# Antibody substitutions against a pentapeptide repeat protein

A glycine just past the end of a short helix sits in the middle of this site, exposing bare backbone among charged neighbours. It belongs to a pentapeptide repeat-containing protein from Cyanophyceae, and the binder is an antibody Fv. All structures and binding effects described here come from computation, not experiment.

Target: MNWNQILERYTAGDRDFHGMDFAQAKLSNADLEDVNLSDSDLSRSSLGRANLRHANLSGANLHGADLCHADLQGADLRGADLRGALLLRANLTGANLENADLRWASLTEASPIDLDLSHSQVDRTILPKGFCSNG

Starting design: VH: QVQLQQSGPELVRPGVSVKISCKGSGHTFTKDGIHWVRQSHVKSLEWIGVIGTKLGLTNYNQRFKGKATMTVDKSSSTAYLELARLTSEDSAIYYCSRMLSRRGVINRYWGQGTTLTVSS VL: DIMLTQSPLSLPVSLGDQASISCRSSQGLQLSNDHIYLEWYLQKPGQSPKLLIYKGSNRFSGVPDRFSGSGSGTDFILKISRVEAEDLGVYYCFQSLEAPYTFGGGTKLEIK

Co-folded model of the target and the binder:
């Protein structure tokens, strides 16, 4: 299944894309609310301004993904690979980042500003306030 | 449970258009894909297309492009199928079907069907 | 378009018999163990189709466990372990891998 079919299938009512290869997908502004993308490959994908509210992204490969301004409210990101991801002004309210790998990611101005990263890897991570974590 | 209530049977002359409705249950309607399927005595079940109820995006079976037009009205939780330039070959039962896949479960429910008879 | 070929077209049975219905696809419908785009429906006389099996083998809510689906790739089977009177009607397979989505031609399960 190609990434360019995901929106067609989502329109048809399909929400289950777990484990699929969507590397470098162009999904900016996409409405993917409630989607299951667990264990999928979304490395270097364009997800800027996408609606990912309540998406299951657990275990997903988001290495180098563009998530700037994405709405990740309530998303499950447990164990996700977010290394080098861009999350400028992303909404992570209620998102679960347990065991997520955020090394070299940027969370500049992401919400909430007090985002709990205590169970994530944050070496050389730009935090919501703009400070770089110790790396 | 979501019930899909379709408009009643239609008996029409060739060359006219008809608009069939499919009314869904309130709040669950806005997250569904509404599929349209026809069943004729000759060709059995044929998929016409699907419309997403949230954004109104459509995907049509190529065989029905120009024949069928799907729309939604979110305020009334109703999907519509309009069939144009009817011929006797369009006589069939037309179904709407709700589809949503969530948490690994596929939920598909069907309306009761709308019989269309195009007189010759 | 993906063609689905069902066999048999008519399956006469006695109540209590096992029944098997085959659906063969012109293309593979399985992308992985968890991504199988084949469904089974039962249509009783005068009624709309009702979902029985999704993803090749998963019973839909409320479907008795005497119904089972199996198969992979291009070859799928629906089995009814002990046919009951309420099981009579026409069975259809359906693929949702690639639009236009398509149905099999149907298998009529009927009393001998």
């Amino acid at each position: 299944m190609n990434w360019n079919q995901i929106l067609e299938r989502y329109t048809a009512g399909d929400r289950d894309f777990h484990g699929m290869d969507f590397a470098q997908a162009k999904l900016s502004n996409a409405d993917l609310e409630d989607v299951n993308l667990s264990d999928s490959d979304l490395s270097r994908s364009s997800l800027g301004r996408a609606n990912l509210r309540h998406a299951n992204l657990s275990g997903a490969n988001l290495h180098g993904a563009d998530l700037c301004h994405a709405d990740l409210q309530g998303a499950d990101l447990r164990g996700a690979d977010l290394r080098g991801a861009l999350l400028l002004r992303a909404n992570l309210t209620g998102a679960n980042l347990e065991n997520a790998d955020l090394r070299w990611a940027s969370l500049t101005e992401a919400s909430p500003i007090d985002l709990d990263l205590s169970h994530s890897q944050v070496d050389r991570t730009i935090l919501p306030k703009g400070f770089c974590s110790n790396g | 449970q979501v019930q899909l209530q379709q408009s009643g049977p239609e008996l029409v002359r060739p060359g006219v258009s008809v608009k069939i409705s499919c009314k869904g249950s309130g709040h669950t309607f806005t997250k569904d894909g509404i599929h349209w399927v026809r069943q004729s005595h000759v060709k059995s079940l044929e998929w016409i297309g699907v419309i997403g109820t949230k954004l109104g995006l459509t995907n049509y079976n190529q065989r029905f492009k120009g024949k069928a037009t799907m729309t939604v009205d979110k305020s009334s939780s109703t999907a519509y199928l309009e069939l144009a330039r009817l011929t006797s070959e369009d006589s069939a039962i037309y179904y709407c079907s709700r589809m949503l896949s969530r948490r690994g479960v596929i939920n598909r429910y069907w309306g009761q069907g709308t019989t269309l008879t195009v007189s010759s | 378009d993906i063609m689905l070929t069902q066999s048999p077209l008519s399956l006469p049975v006695s109540l209590g018999d096992q029944a098997s219905i085959s659906c063969r696809s012109s293309q593979g419908l399985q992308l992985s163990n968890d991504h199988i785009y084949l469904e089974w429906y039962l249509q009783k006389p005068g009624q709309s189709p009702k979902l029985l099996i999704y993803k090749g083998s998963n019973r839909f809510s409320g479907v008795p466990d005497r119904f089972s689906g199996s198969g992979s790739g291009t070859d799928f089977i629906l089995k009814i372990s002990r046919v009951e009177a309420e099981d009579l009607g026409v069975y259809y397979c359906f693929q949702s891998l690639e639009a236009p989505y398509t149905f099999g031609g149907g298998t009529k399960l009927e009393i001998k």

H: and L: mark the antibody's heavy and light chains, each numbered sequentially, and residues without a prefix are the target's. Every candidate is built on the current lead and compared with it, beginning with the starting design.

## H:M99Y

H:M99, in CDR-H3, lies against G13. Tyrosine here is predicted to improve binding, and the candidate becomes the current lead.

The ring keeps the G13 contact while its neighbours gain: H:L100 reaches G13, H:S101 forms a backbone hydrogen bond with R15, and H:R102 makes a salt bridge with D34. H:N59 lets go of E8. The stiffer side chain may seat the whole loop better.

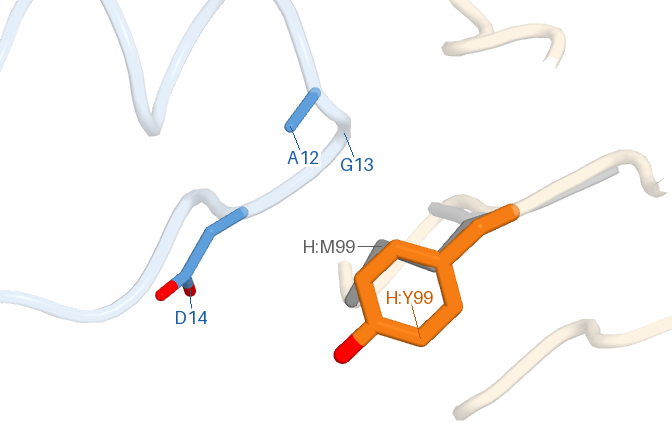
H:M99Y beside A12, G13 and D14, with the old side chain gray, the new one orange and target residues blue. Only one of the repeated predictions is pictured each time, with dashes for its possible hydrogen bonds; some don't hold up in repeat predictions, and the text doesn't count them.

## H:L100Y

H:L100 rests on G13 and R15. With tyrosine in its place, computed binding goes down.

The ring only grazes G13 and loses R15. H:N59 recovers E8, but H:L55 leaves D31. A broad aromatic group seems to fit poorly here.

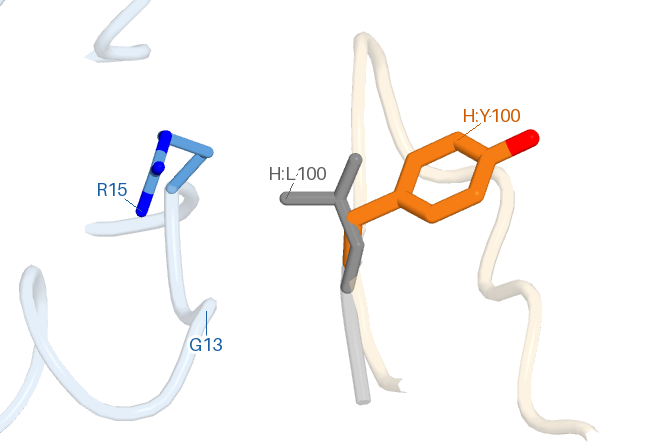
H:L100Y with G13 and R15.

## H:L100V

The same leucine, touching G13 and R15, becomes valine. This is expected to hurt binding.

Valine makes no lasting contact, probably because it is too short. H:L55 again leaves D31, while H:N59 regains E8 and H:Y99 meets D14. Hydrophobicity alone appears insufficient.

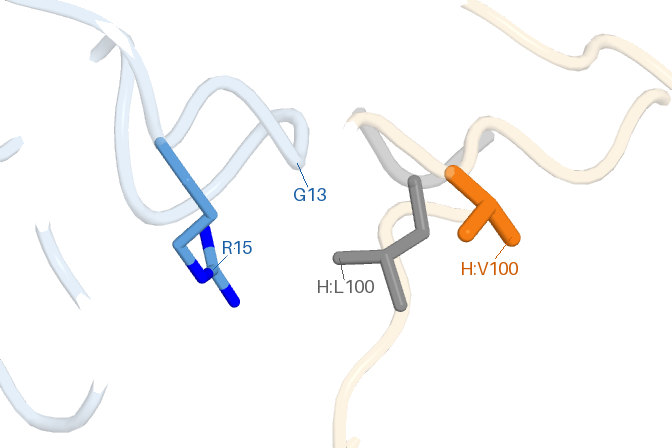
H:L100V with G13 and R15.

## L:Y101W

L:Y101, in CDR-L3, just brushes A12. Predicted binding is essentially unchanged with tryptophan, so the lead keeps tyrosine.

The larger ring settles against A12, but H:L100 loses G13. The gain and loss may cancel.

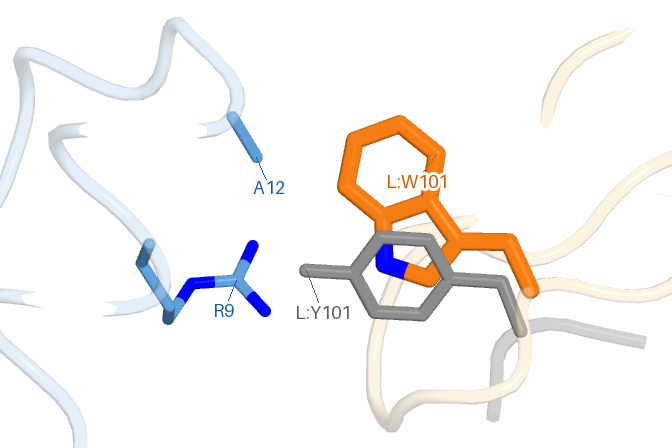
L:Y101W with R9 and A12.

## H:L55D+L:N33K

H:L55, in CDR-H2, leans on D31, whereas L:N33, in CDR-L1, has no stable contact. Together the substitutions are predicted to be helpful, and both join H:M99Y in the current lead.

Neither new side chain holds the target steadily, so the contacts do not explain the gain. Removing a hydrophobic group from beside a carboxylate could help, as could a longer-range effect of lysine's charge, but their shares are unknown.

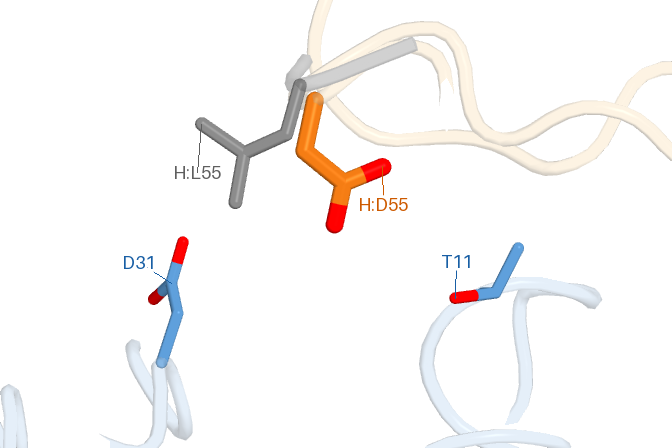
H:L55D with T11 and D31.

## L:D34R

L:D34, in CDR-L1, lies against H18 and hydrogen-bonds to it. Reversing its charge is predicted to be harmless but no help, and the lead stands.

Arginine preserves both interactions, suggesting that a polar partner matters more to H18 than the sign of its charge.

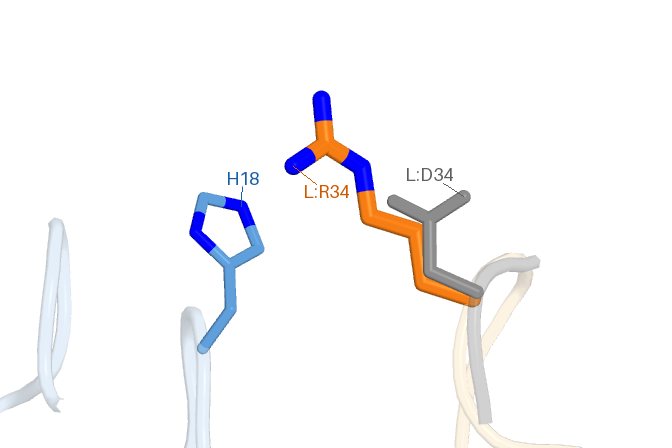
L:D34R with H18.

## H:I51L+H:R102K

H:I51, in CDR-H2, skims T11, and H:R102 presses against D34 in a salt bridge. Computed binding stays about level, and the pair is not kept.

Lysine retains the D34 interactions, as its charge would suggest, and leucine remains marginal. H:K54 now touches Y10 and H:D55 hydrogen-bonds to T11, without evident benefit.

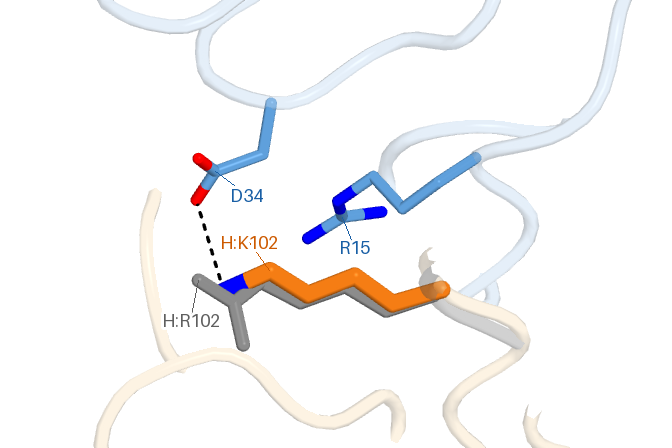
H:R102K with R15 and D34.

## H:I51S+L:L97E

H:I51 has only its glancing contact with T11, while L:L97, in CDR-L3, hydrogen-bonds to R9 through its backbone. The pair is expected neither to help nor to hurt, leaving the lead as it is.

Serine still skims T11. Glutamate keeps the backbone bond and adds a salt bridge with R9, while H:K54 reaches Y10 and H:D55 engages T11. The cost of stripping water from these polar groups may offset their new interactions.

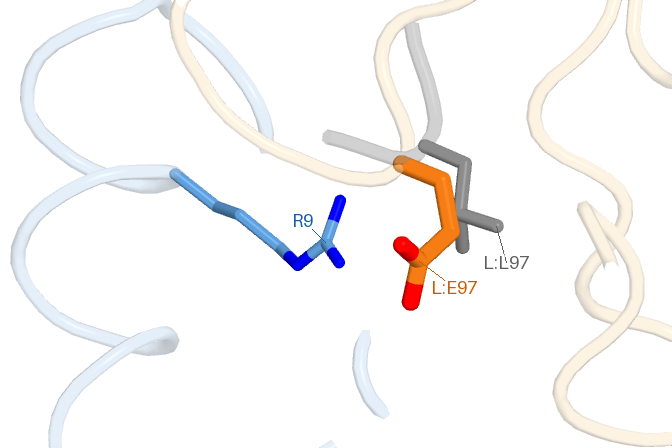
L:L97E with R9.

## L:L97I

L:L97, bonded to R9 by its backbone, now becomes isoleucine. Predicted binding is about the same, and leucine stays.

The hydrogen bond survives. A main-chain interaction plausibly explains why leucine, isoleucine and glutamate all serve here.

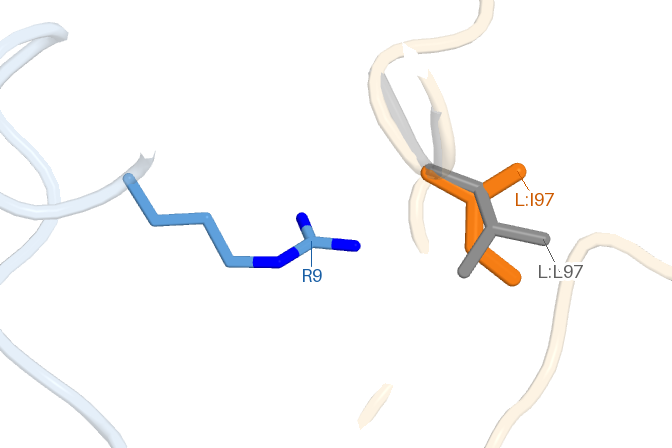
L:L97I with R9.

## H:G33K+H:R102L

H:G33, in CDR-H1, lightly touches T11, A12 and G13, and H:R102 pairs with D34. These substitutions are predicted to impair binding severely and are dropped.

The complex cannot be modelled reliably, so new contacts are unknown. Lysine may crowd the helix end, and leucine cannot form the salt bridge. Either or both could be responsible.

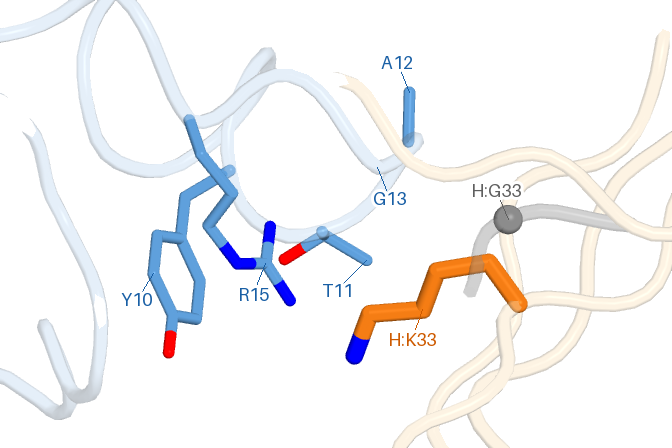
H:G33K with Y10, T11, A12, G13 and R15.

## H:G33Y+L:D34E

H:G33 sits close to T11, A12 and G13, while L:D34 hydrogen-bonds to H18. With tyrosine and glutamate installed, computed binding goes down sharply.

Tyrosine covers T11 through G13 and hydrogen-bonds to R15, and glutamate keeps H18. However, H:K31 and H:L100 lose their hold on R15, and H:K54 loses its D31 salt bridge, despite new contacts from H:K31 to E33 and L:Y101 to A12. Disruption by the bulky ring is the likelier cause, though it is not tested alone.

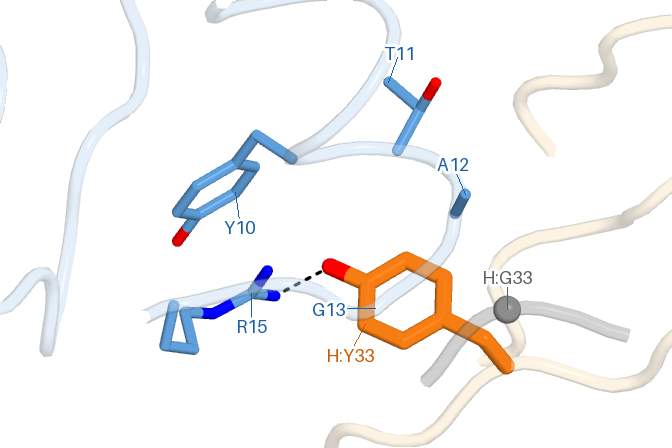
H:G33Y with Y10, T11, A12, G13 and R15.

## H:D55L+H:Y99M

H:D55 has no persistent contact, and H:Y99 now lies against G13 and D14. Restoring both starting residues is expected to hurt, so the lead keeps aspartate and tyrosine.

Leucine regains D31, but methionine touches only G13, and H:L100 slips off that glycine. This fits the idea that tyrosine supports CDR-H3, although the two reversions cannot be separated.

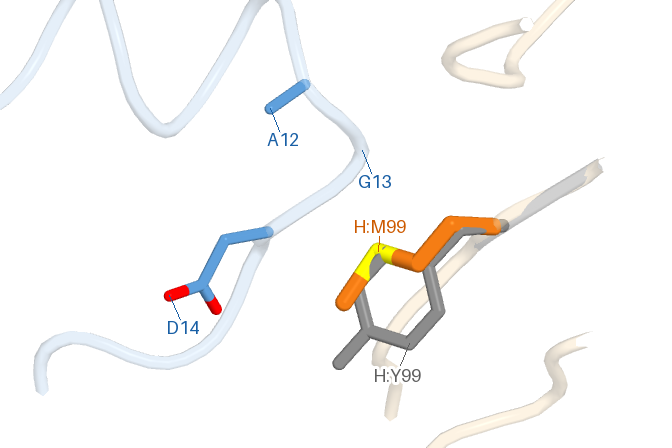
H:Y99M with A12, G13 and D14.

## H:R103K

H:R103, in CDR-H3, makes only fleeting contact with D34. Lysine leaves predicted binding much as before and is not adopted.

It keeps the charge but has no steady partner. The position seems peripheral, with H:R102 already serving D34.

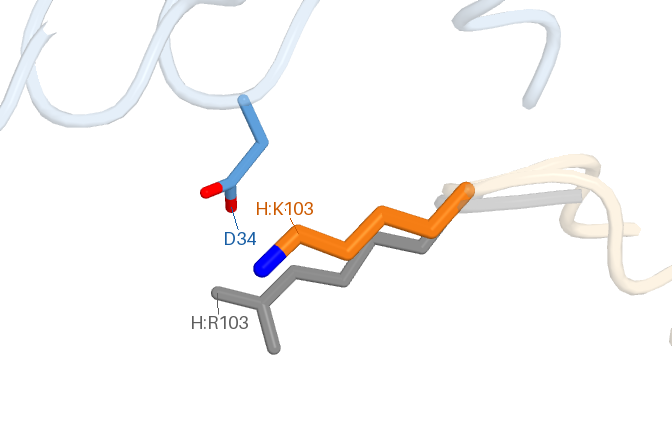
H:R103K with D34.

## H:L100F

H:L100, against G13 and R15, is replaced by phenylalanine. Predicted binding is reduced.

The ring loses R15 and scarcely reaches G13, and H:H35 no longer rests on A12. Since tyrosine and valine also lose this packing, leucine's particular length and branched shape probably matter.

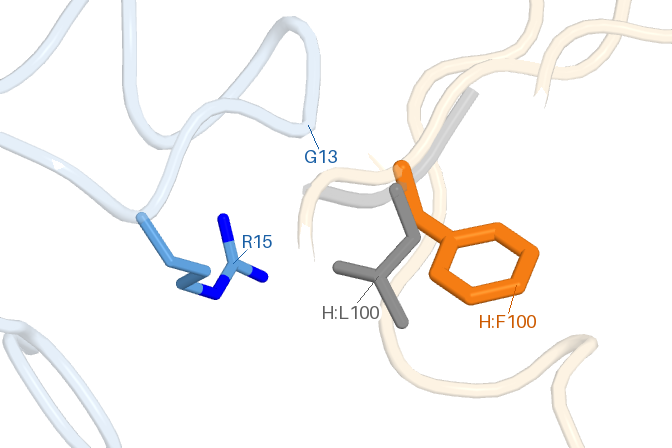
H:L100F with G13 and R15.

## H:G33L+H:H35Y

H:G33 borders T11 through G13, and nearby H:H35 rests on A12 and hydrogen-bonds to its backbone. The pair is predicted to be very harmful.

No dependable pose emerges. Both substitutions add bulk opposite the helix end, and tyrosine may break histidine's hydrogen bond. Every candidate that replaces H:G33 fares much worse in the predictions, suggesting little room there, but each also carries another substitution.

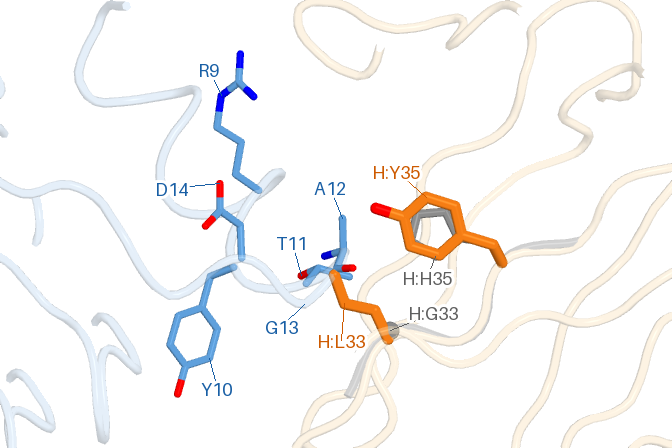
H:G33L+H:H35Y laid onto the earlier design's pose, with R9 through D14.

## H:L57Q

H:L57, in CDR-H2, grazes T11. Computed binding hardly moves with glutamine, and the lead retains leucine.

Glutamine sits more closely against T11, but this extra contact seems to add little.

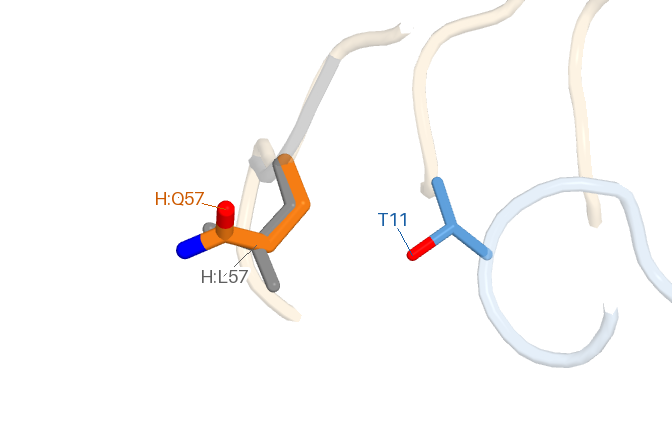
H:L57Q with T11.

## H:D32N+L:K55I

H:D32, in CDR-H1, is only just in touch with T11, while L:K55, in CDR-L2, forms a salt bridge with D16. Neutralizing both is predicted to impair binding greatly.

Neither replacement keeps a stable contact, and H:L100 loses G13. Leaving D16 without its lysine is the most obvious explanation, though the aspartate might also help shape its own loop.

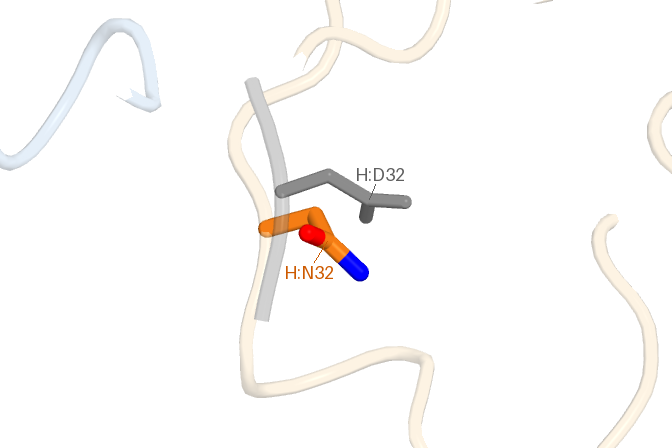
H:D32N, with no target residue close enough to be drawn.

## The resulting design

The best design overall carries H:M99Y+H:L55D+L:N33K. Its predicted binding is greatly improved over the start, and its interface is modelled with confidence.

Final design: VH: QVQLQQSGPELVRPGVSVKISCKGSGHTFTKDGIHWVRQSHVKSLEWIGVIGTKDGLTNYNQRFKGKATMTVDKSSSTAYLELARLTSEDSAIYYCSRYLSRRGVINRYWGQGTTLTVSS VL: DIMLTQSPLSLPVSLGDQASISCRSSQGLQLSKDHIYLEWYLQKPGQSPKLLIYKGSNRFSGVPDRFSGSGSGTDFILKISRVEAEDLGVYYCFQSLEAPYTFGGGTKLEIK

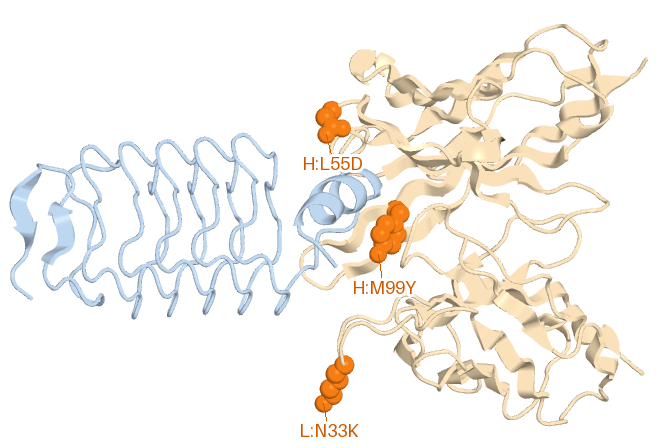
The whole final complex, with the target pale blue, the binder pale orange and side chains that differ from the start as orange spheres.

## What this target wants

The predictions favor a close fit around A12 through R15. That means tyrosine at H:99 over G13 and D14, leucine at H:100 against G13 and R15, and backbone hydrogen bonds from H:S101. H:H35 and H:V50 cradle A12, with glycine at H:33 apparently leaving room for the helix end.

Around this centre, the favored design meets acidic residues with positive side chains: H:K31 and H:R102 at D34, H:K54 at D31 and E33, and L:K55 at D16. L:H35 covers D16 through H18 and M20, while L:Y37 and the backbone of L:S96 and L:L97 hold R9. H:D55 and L:K33 are favored as a pair, for uncertain reasons.

Side-chain identity looks flexible at L:34, L:97 and H:51, and added contacts at T11 or R9 bring no clear predicted gain. The predictions argue against aromatic or shorter residues at H:100. On the evidence of paired substitutions only, they also discourage bulk at H:33 and H:35 and loss of positive charge at H:102 or L:55.